# A minibinder interface on the Arp2/3 complex 41 kDa subunit

Target sequence: MTEVHSFGNLPVIAHAWNKDRTQIAVSLGKNDVRIYQKQAGKWRLIHTLSEHLSRILAIDWAPTTNRIVSASADYNAYVWSFENNVWKQQMVELQRTSRAVCRAKWSPNENKFAIGSSDKNVGICYYETEQRFWAAEMIKKNQNQLLLVLHGIQIIN

Starting binder sequence: SVFDAIEAQARAALAAVEAENPDIRIRFIPGSGEWNVIEDEDGGYIIIFRFRIEVEDADGDVTTYEAEYAVYILPAVVPRVDFRR

A model of the two together, with the target as the first chain:
Amino acid sequence: MTEVHSFGNLPVIAHAWNKDRTQIAVSLGKNDVRIYQKQAGKWRLIHTLSEHLSRILAIDWAPTTNRIVSASADYNAYVWSFENNVWKQQMVELQRTSRAVCRAKWSPNENKFAIGSSDKNVGICYYETEQRFWAAEMIKKNQNQLLLVLHGIQIIN
Amino acid sequence: SVFDAIEAQARAALAAVEAENPDIRIRFIPGSGEWNVIEDEDGGYIIIFRFRIEVEDADGDVTTYEAEYAVYILPAVVPRVDFRR
Repeated sequence: MTEVHSFGNLPVIAHAWNKDRTQIAVSLGKNDVRIYQKQAGKWRLIHTLSEHLSRILAIDWAPTTNRIVSASADYNAYVWSFENNVWKQQMVELQRTSRAVCRAKWSPNENKFAIGSSDKNVGICYYETEQRFWAAEMIKKNQNQLLLVLHGIQIIN
Repeated sequence: SVFDAIEAQARAALAAVEAENPDIRIRFIPGSGEWNVIEDEDGGYIIIFRFRIEVEDADGDVTTYEAEYAVYILPAVVPRVDFRR
């Protein structure tokens, strides 16, 4: 495993594309999400999302609603909405038994997302419209996709 | 080249997942690779390798996924990297 890093490179732990692949959100082993945009054939950093207290382990970008979810070794997840030229965040209320959150994926209709943690739990996160917060309910884990993510492979579809 | 090395890293990651989960088999689909190269403002590079895999479960059901493997090349390493394809 270690010999596959022959170029002195670092795996990008998390990345996600927007709908038309004109922007990419990445984590480079720090606490922030960096968003790059392709402009005139060149990529430029256009936004930095800074709320997490530790390394970001998962990012997913909902193509229709344009929401981003980020999850971290700090046991938190945030939903980011782009409003008035800024990314606004809302923390997901997770159960305290969760460990580091290492997977996040929007549902196809983008009203929910799944999170995975190393404690073998999967959470379904949804927006409670009357109370105006993101809540989580823990369910049985999906091990196959979690293993891919733990080895740096991200499933796009 | 760096692209060959990144593909080898992605294939090794797939093999590691297979080894850790004997209930599945993972097949890399030849010729499916696509690349994106993003220069970071600090002079490093984010390289995204997009490819397709087939995952066969214990019941013999095969699902095709699109997948990506990404690396960051530190600015200090860039002069030693072969970017030829």

The target was the Arp2/3 complex 41 kDa subunit from Rotaria, or possibly one domain of it. In the starting model, the 85-residue binder ran its fourth strand along target Leu10, Val12, Gln154 and Ile156, pairing backbone to backbone. Its second and third strands covered a largely hydrophobic patch around target Trp17, Ile24, Tyr36 and Trp43, while its first helix reached from target Phe7 to His151 and Ile153.

All structures here, and all gains, losses and neutral effects, are computational estimates rather than measurements.

## The fourth strand and its polar partners

Trial 1 combined D42S, E68V and Y69F and was predicted to weaken binding greatly relative to the starting design. Binder Glu68 had hydrogen-bonded to target His15 and Trp17 and formed a salt bridge with target Arg21. A valine side chain can do neither, which suggests a cause, but the variant could not be placed reliably and the other edits may have contributed.

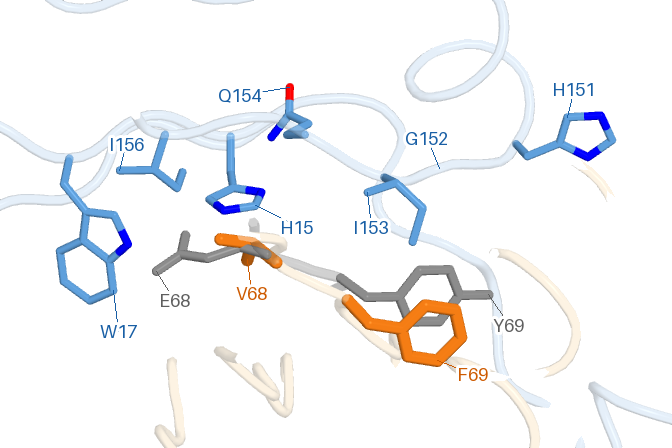
E68V and Y69F laid onto the earlier pose near target His15, Trp17 and Ile153, with old side chains gray, new ones orange and target residues blue. In every panel, a dashed line is a polar contact in that particular model; the text goes by what most predictions agree on, which may be fewer bonds.

In trial 2, E68Q with V77I was computed to be highly unfavorable. No dependable complex emerged. Glutamine retains glutamate's size and can hydrogen-bond, but lacks the charge that complemented target Arg21. That loss was a plausible cause, though binder Val77, which had rested against target Phe7, changed too.

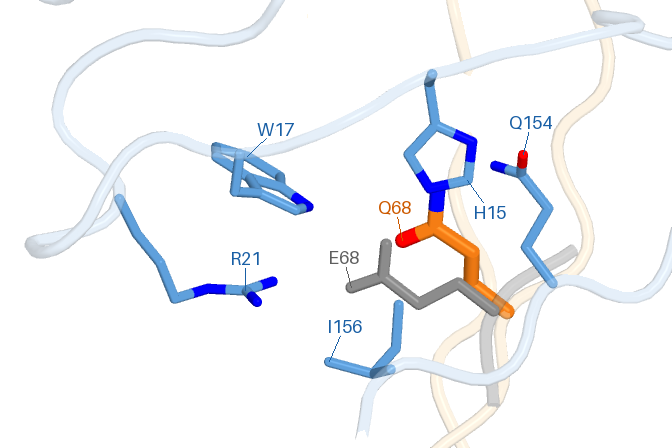
E68Q laid onto the earlier pose beside target His15, Trp17 and Arg21.

A10L, E39L and E66Q, in trial 3, were predicted to be deleterious. Binder Ala10 and Glu39 had only grazed target Ile153 and Trp43, respectively, while binder Glu66 had made backbone hydrogen bonds to target Ile156 and Asn157. The variant's placement was uncertain, and these contacts did not explain the decline.

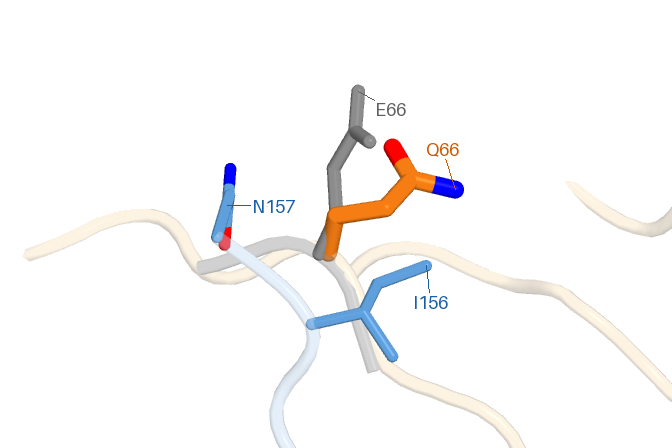
E66Q beside target Ile156 and Asn157.

Trial 4 paired E20A with A70P and was predicted to be neutral, so the starting design remained the current lead. Binder Ala20 gave up the hydrogen bond to target His151, while Pro70 kept alanine's contacts with target Val12 and added packing against His15. A gain may have offset losses, which also included the salt bridge from binder Asp40 to target Arg34.

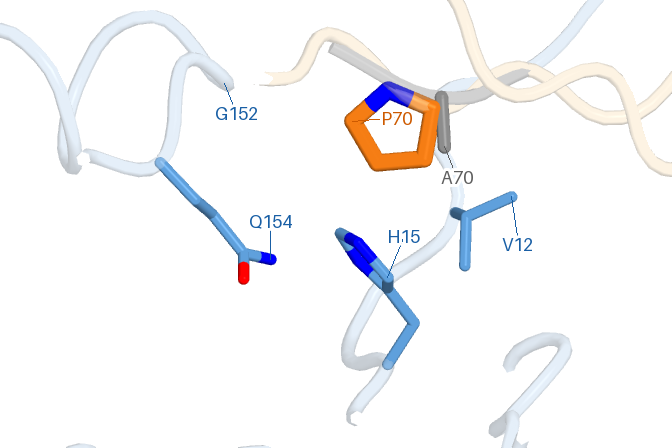
A70P near target Val12 and His15.

E20D and E66Y, in trial 5, were predicted to strengthen binding, and both entered the current lead. The shorter binder Asp20 still hydrogen-bonded to target His151. Binder Tyr66 preserved the backbone pairing with target Ile156 and packed against that residue instead of Asn157. An aromatic ring plausibly suited this nonpolar neighbor better than a carboxylate did.

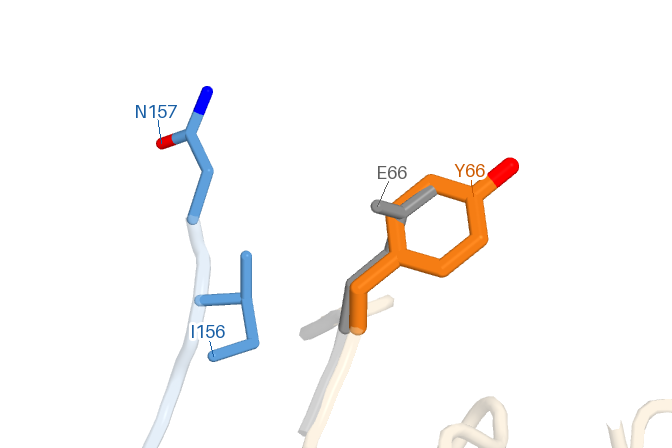
E66Y beside target Ile156 and Asn157.

Trial 6 introduced E41D, E68D and A70V, a set predicted to be very harmful. The binder had no reliable position. In the current lead, binder Glu41 had formed a salt bridge with target Arg34, as Glu68 had with target Arg21. Aspartate keeps the charge but is one methylene shorter, so either acid may have fallen short of its partners. Binder Val70 also added bulk where alanine had met target Val12.

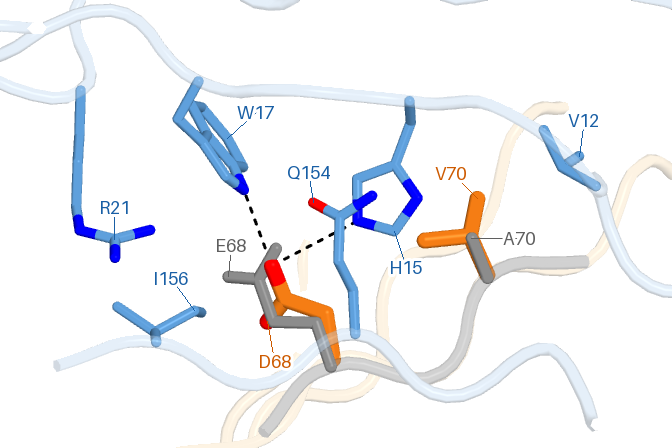
E68D and A70V near target Val12, His15, Trp17 and Arg21.

## The hydrophobic patch and the target's Leu10 loop

For trial 7, V2Y and I38Q were computed to be strongly unfavorable. Binder Val2 had merely brushed target Phe7, whereas Ile38 had nestled among target Ile24, Tyr36 and Trp43. A polar amide in that hydrophobic setting was the likelier problem, although there was no trustworthy model of the new complex.

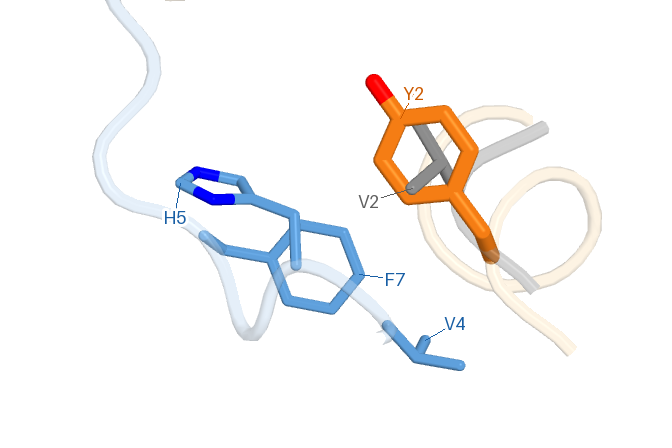
V2Y laid onto the earlier pose near target Val4, His5 and Phe7.

Trial 8, comprising A5P, Y72A and I73V, was predicted to weaken binding. Binder Ala72 kept the backbone bond to target Leu10 but lost tyrosine's packing against target Leu28. Binder Pro5 gave up the contact with target Phe7 and may have disturbed its helix, while position 73 stayed marginal. Either packing loss could have mattered.

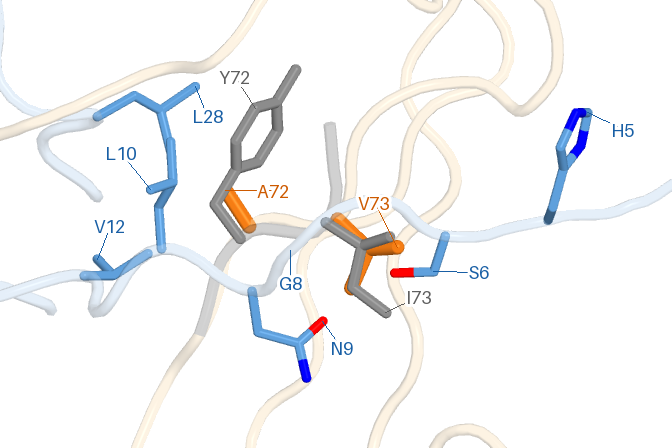
Y72A and I73V near target Gly8, Asn9, Leu10 and Leu28.

V2H with A70V was predicted to be harmful in trial 9. Binder His2 made no lasting contact, and Val70 retained target Val12 while reaching His15. Elsewhere, binder Asn36 and Ile48 lost target Trp17, and binder Ile38 lost target Ile24. The branched valine may have gained local contact at the expense of the neighboring strands' fit.

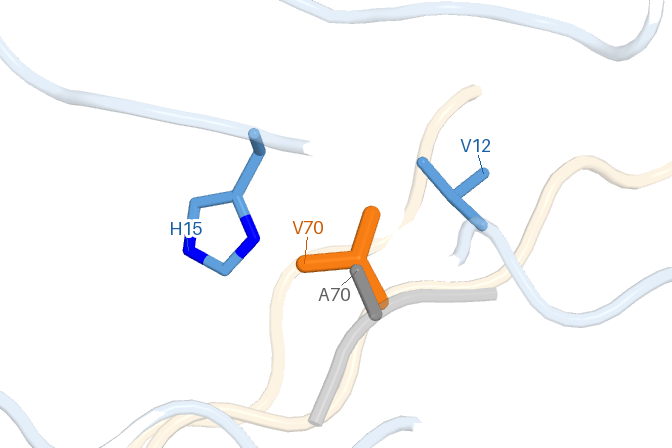
A70V beside target Val12 and His15.

In trial 10, I38M and Y72L were predicted to be severely deleterious. Binder Met38 traded target Tyr36 for Trp17, while Leu72 kept tyrosine's partners, target Leu10 and Leu28. The binder's first helix also lost some packing against target Phe7, Leu148 and His151, while gaining Leu150. Both replacements were hydrophobic, so shape apparently mattered at one position or both.

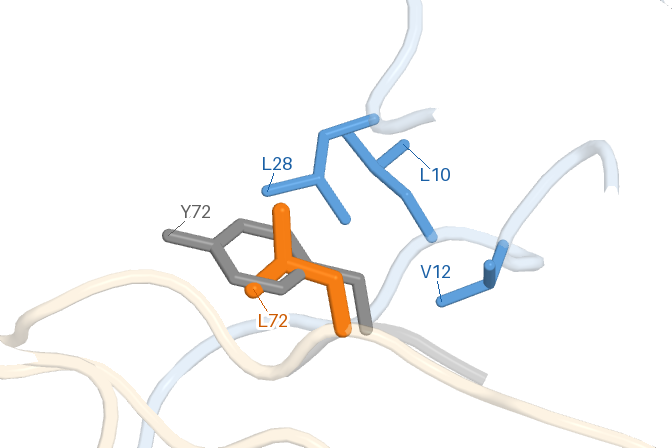
Y72L near target Leu10, Val12 and Leu28.

Trial 11 joined A70P to L74P and was computed to be favorable, so both were carried forward. Binder Pro70 again packed against target Val12 and His15, this time without the backbone bond to Val12. Binder Pro74 settled against target Leu10, which leucine had only skimmed, and binder Tyr72 packed there too. Proline restricts the backbone and may have steadied this stretch. Because A70P had a different companion in trial 4, its own share remained unclear.

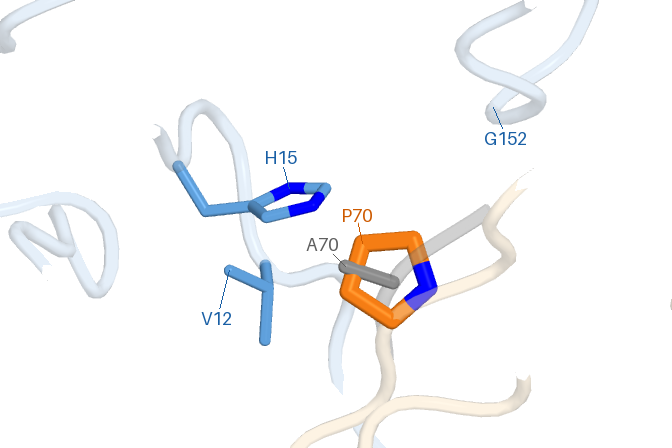
A70P near target Val12, His15 and Gly152.

I38L and Y69F, in trial 12, were predicted to weaken binding sharply. Binder Phe69 kept tyrosine's contacts with target Gly152 and Ile153. Binder Leu38, like methionine before it, exchanged target Tyr36 for Trp17, and binder Glu41 lost its hydrogen bond to that tyrosine. Isoleucine's branching may have seated this region better, although a role for the missing hydroxyl at binder position 69 could not be excluded.

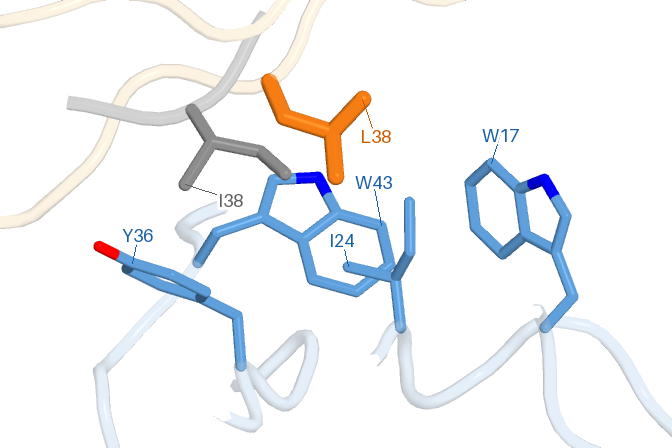
I38L among target Trp17, Ile24, Tyr36 and Trp43.

Trial 13 brought F28Y and V77D, which were predicted to be beneficial and passed into the current lead. Binder Val77 had touched target Gly8, but neither new side chain held a steady target contact. The binder shifted, with its Ile6 moving from target Phe7 to Leu10 and its Gln9 hydrogen-bonding to the Leu10 backbone. The benefit may have been indirect, since the edited residues' contacts did not account for it.

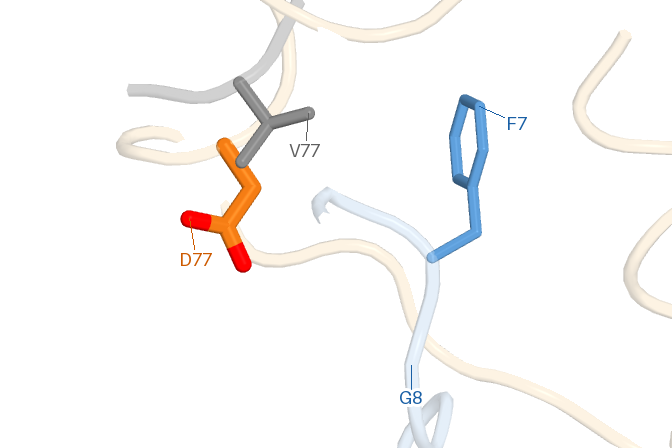
V77D near target Phe7 and Gly8.

## The strand pairing around target Ile156

In trial 14, Y65S with E68Y was computed to be very unfavorable. Binder Ser65 replaced packing against target Ile155 with a hydrogen bond to Asn157. Binder Tyr68 kept the backbone pairing with target Gln154 and hydrogen-bonded to Arg21, but the salt bridge and the hydrogen bonds to target His15 and Trp17 were gone. This again suggested a need for glutamate's charge and reach.

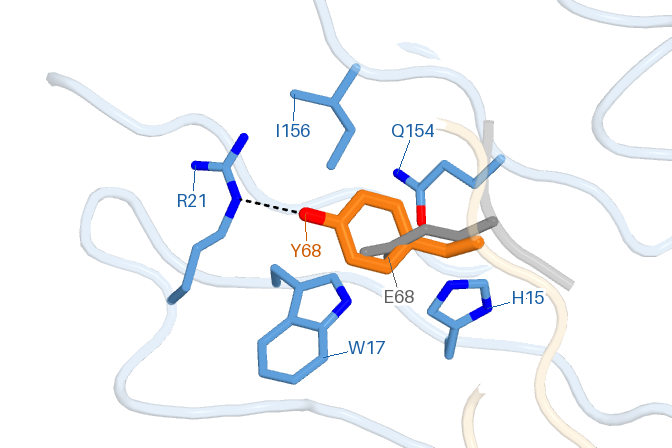
E68Y near target His15, Trp17, Arg21 and Ile156.

Y66E and R80N, in trial 15, were predicted to be harmful. The restored binder Glu66 still paired with and touched target Ile156, and position 80 remained peripheral. Binder Asp20 lost its hydrogen bond to target His151, and binder Ile38 lost target Tyr36. The result fitted a preference for tyrosine at position 66, though the local contacts changed little.

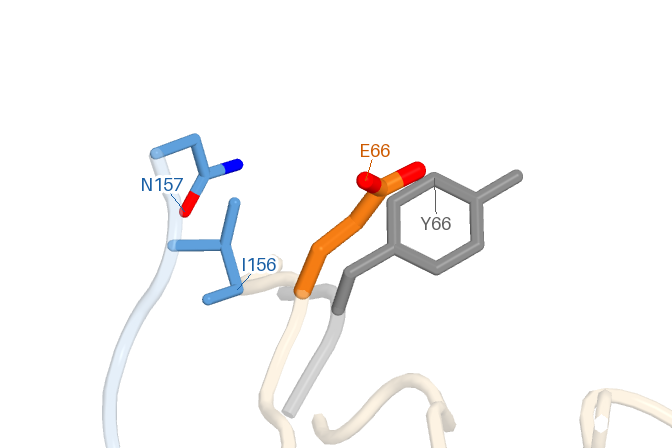
Y66E beside target Ile156 and Asn157.

Trial 16 combined R50S with Y66E and was predicted to weaken binding. Binder Ser50 removed a positive charge close to target Arg21, which should ease repulsion, while binder Glu66 packed against target Asn157 instead of Ile156. With Y66E common to this decline and the previous one, loss of the ring was the simplest inference.

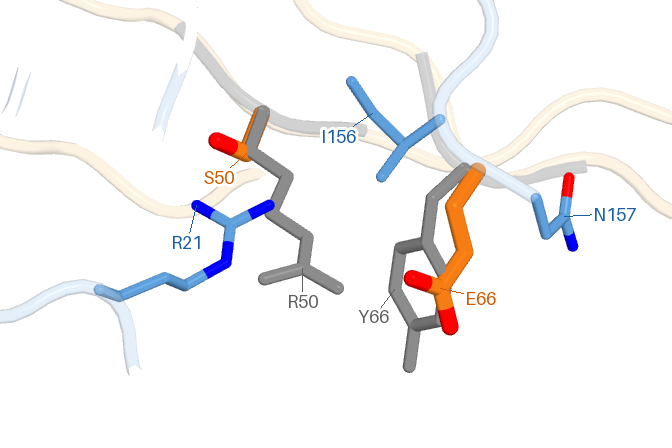
Y66E and R50S near target Arg21, Ile156 and Asn157.

## Packing along the helix and sheet

A13L and I38Q were predicted to be highly deleterious in trial 17. The variant could not be positioned with confidence. Glutamine again put a polar group where binder Ile38 had met the target's hydrophobic patch. Leucine may also have crowded target His151 and Ile153, against which the small binder Ala13 had fitted.

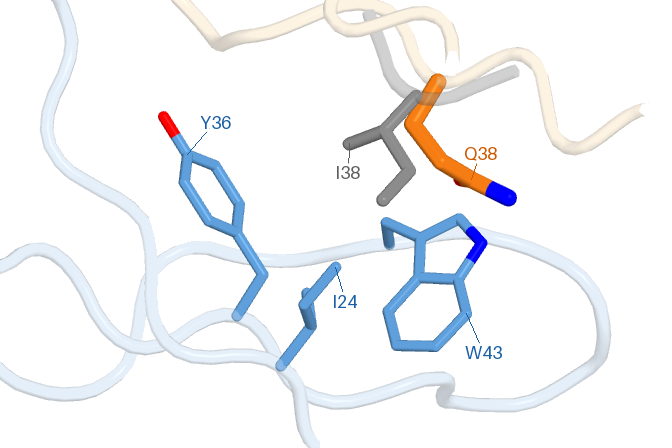
I38Q laid onto the earlier pose among target Ile24, Tyr36 and Trp43.

In trial 18, D40T, V71I and R80N were predicted to be helpful, and all three were kept. Binder Ile71 retained valine's packing against target Leu10 and extended it to Val12. Binder Thr40 made only glancing contact, as aspartate had, and Asn80 made none that persisted. The added nonpolar contact was the most direct explanation, though it was not isolated.

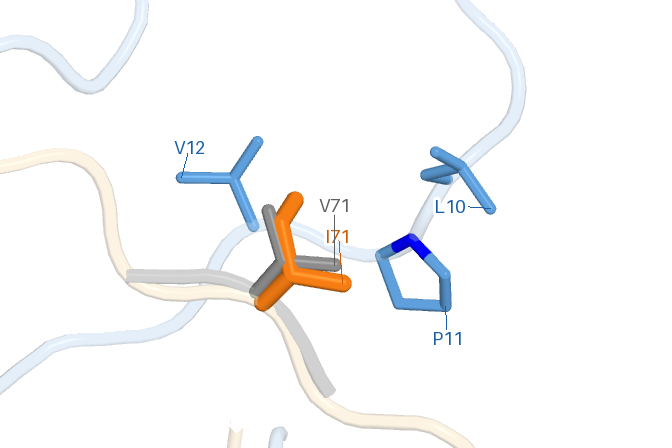
V71I beside target Leu10, Pro11 and Val12.

## The whole interface

The design from trial 18 was the best overall and was predicted to bind far more strongly than the start. It carried E20D, F28Y, D40T, E66Y, A70P, V71I, L74P, V77D and R80N.

Final binder sequence: SVFDAIEAQARAALAAVEADNPDIRIRYIPGSGEWNVIETEDGGYIIIFRFRIEVEDADGDVTTYYAEYPIYIPPADVPNVDFRR

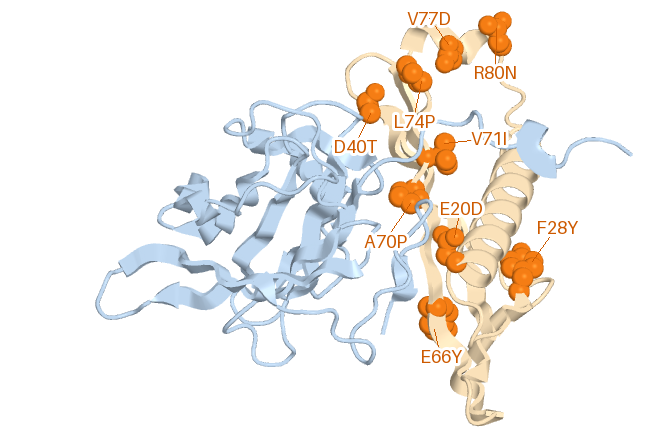
The final complex, with the target pale blue, the binder pale orange and side chains that differ from the start as orange spheres.

The predictions favor a binder strand that pairs with the target backbone near Pro11 and Ile13 and again at Gln154 and Ile156. On that strand they favor glutamate at position 68, facing target His15, Trp17 and Arg21, and tyrosine at 66, against target Ile156. Binder Pro70, Ile71 and Tyr72 suit the nonpolar surface around the target's Leu10 loop, with proline following at 74. Elsewhere they favor isoleucine at binder position 38 in the hydrophobic patch, and support keeping binder Asp20 by target His151 and Glu41 by target Arg34.

They argue against shortening or neutralizing binder Glu68, making Ile38 polar or changing its shape, and removing the rings at binder positions 65, 66 and 72. Valine at binder position 70 also appeared only in unfavorable variants. Every trial changed several residues, so these preferences are inferences, best supported at positions 38, 66 and 68, where several trials pointed the same way.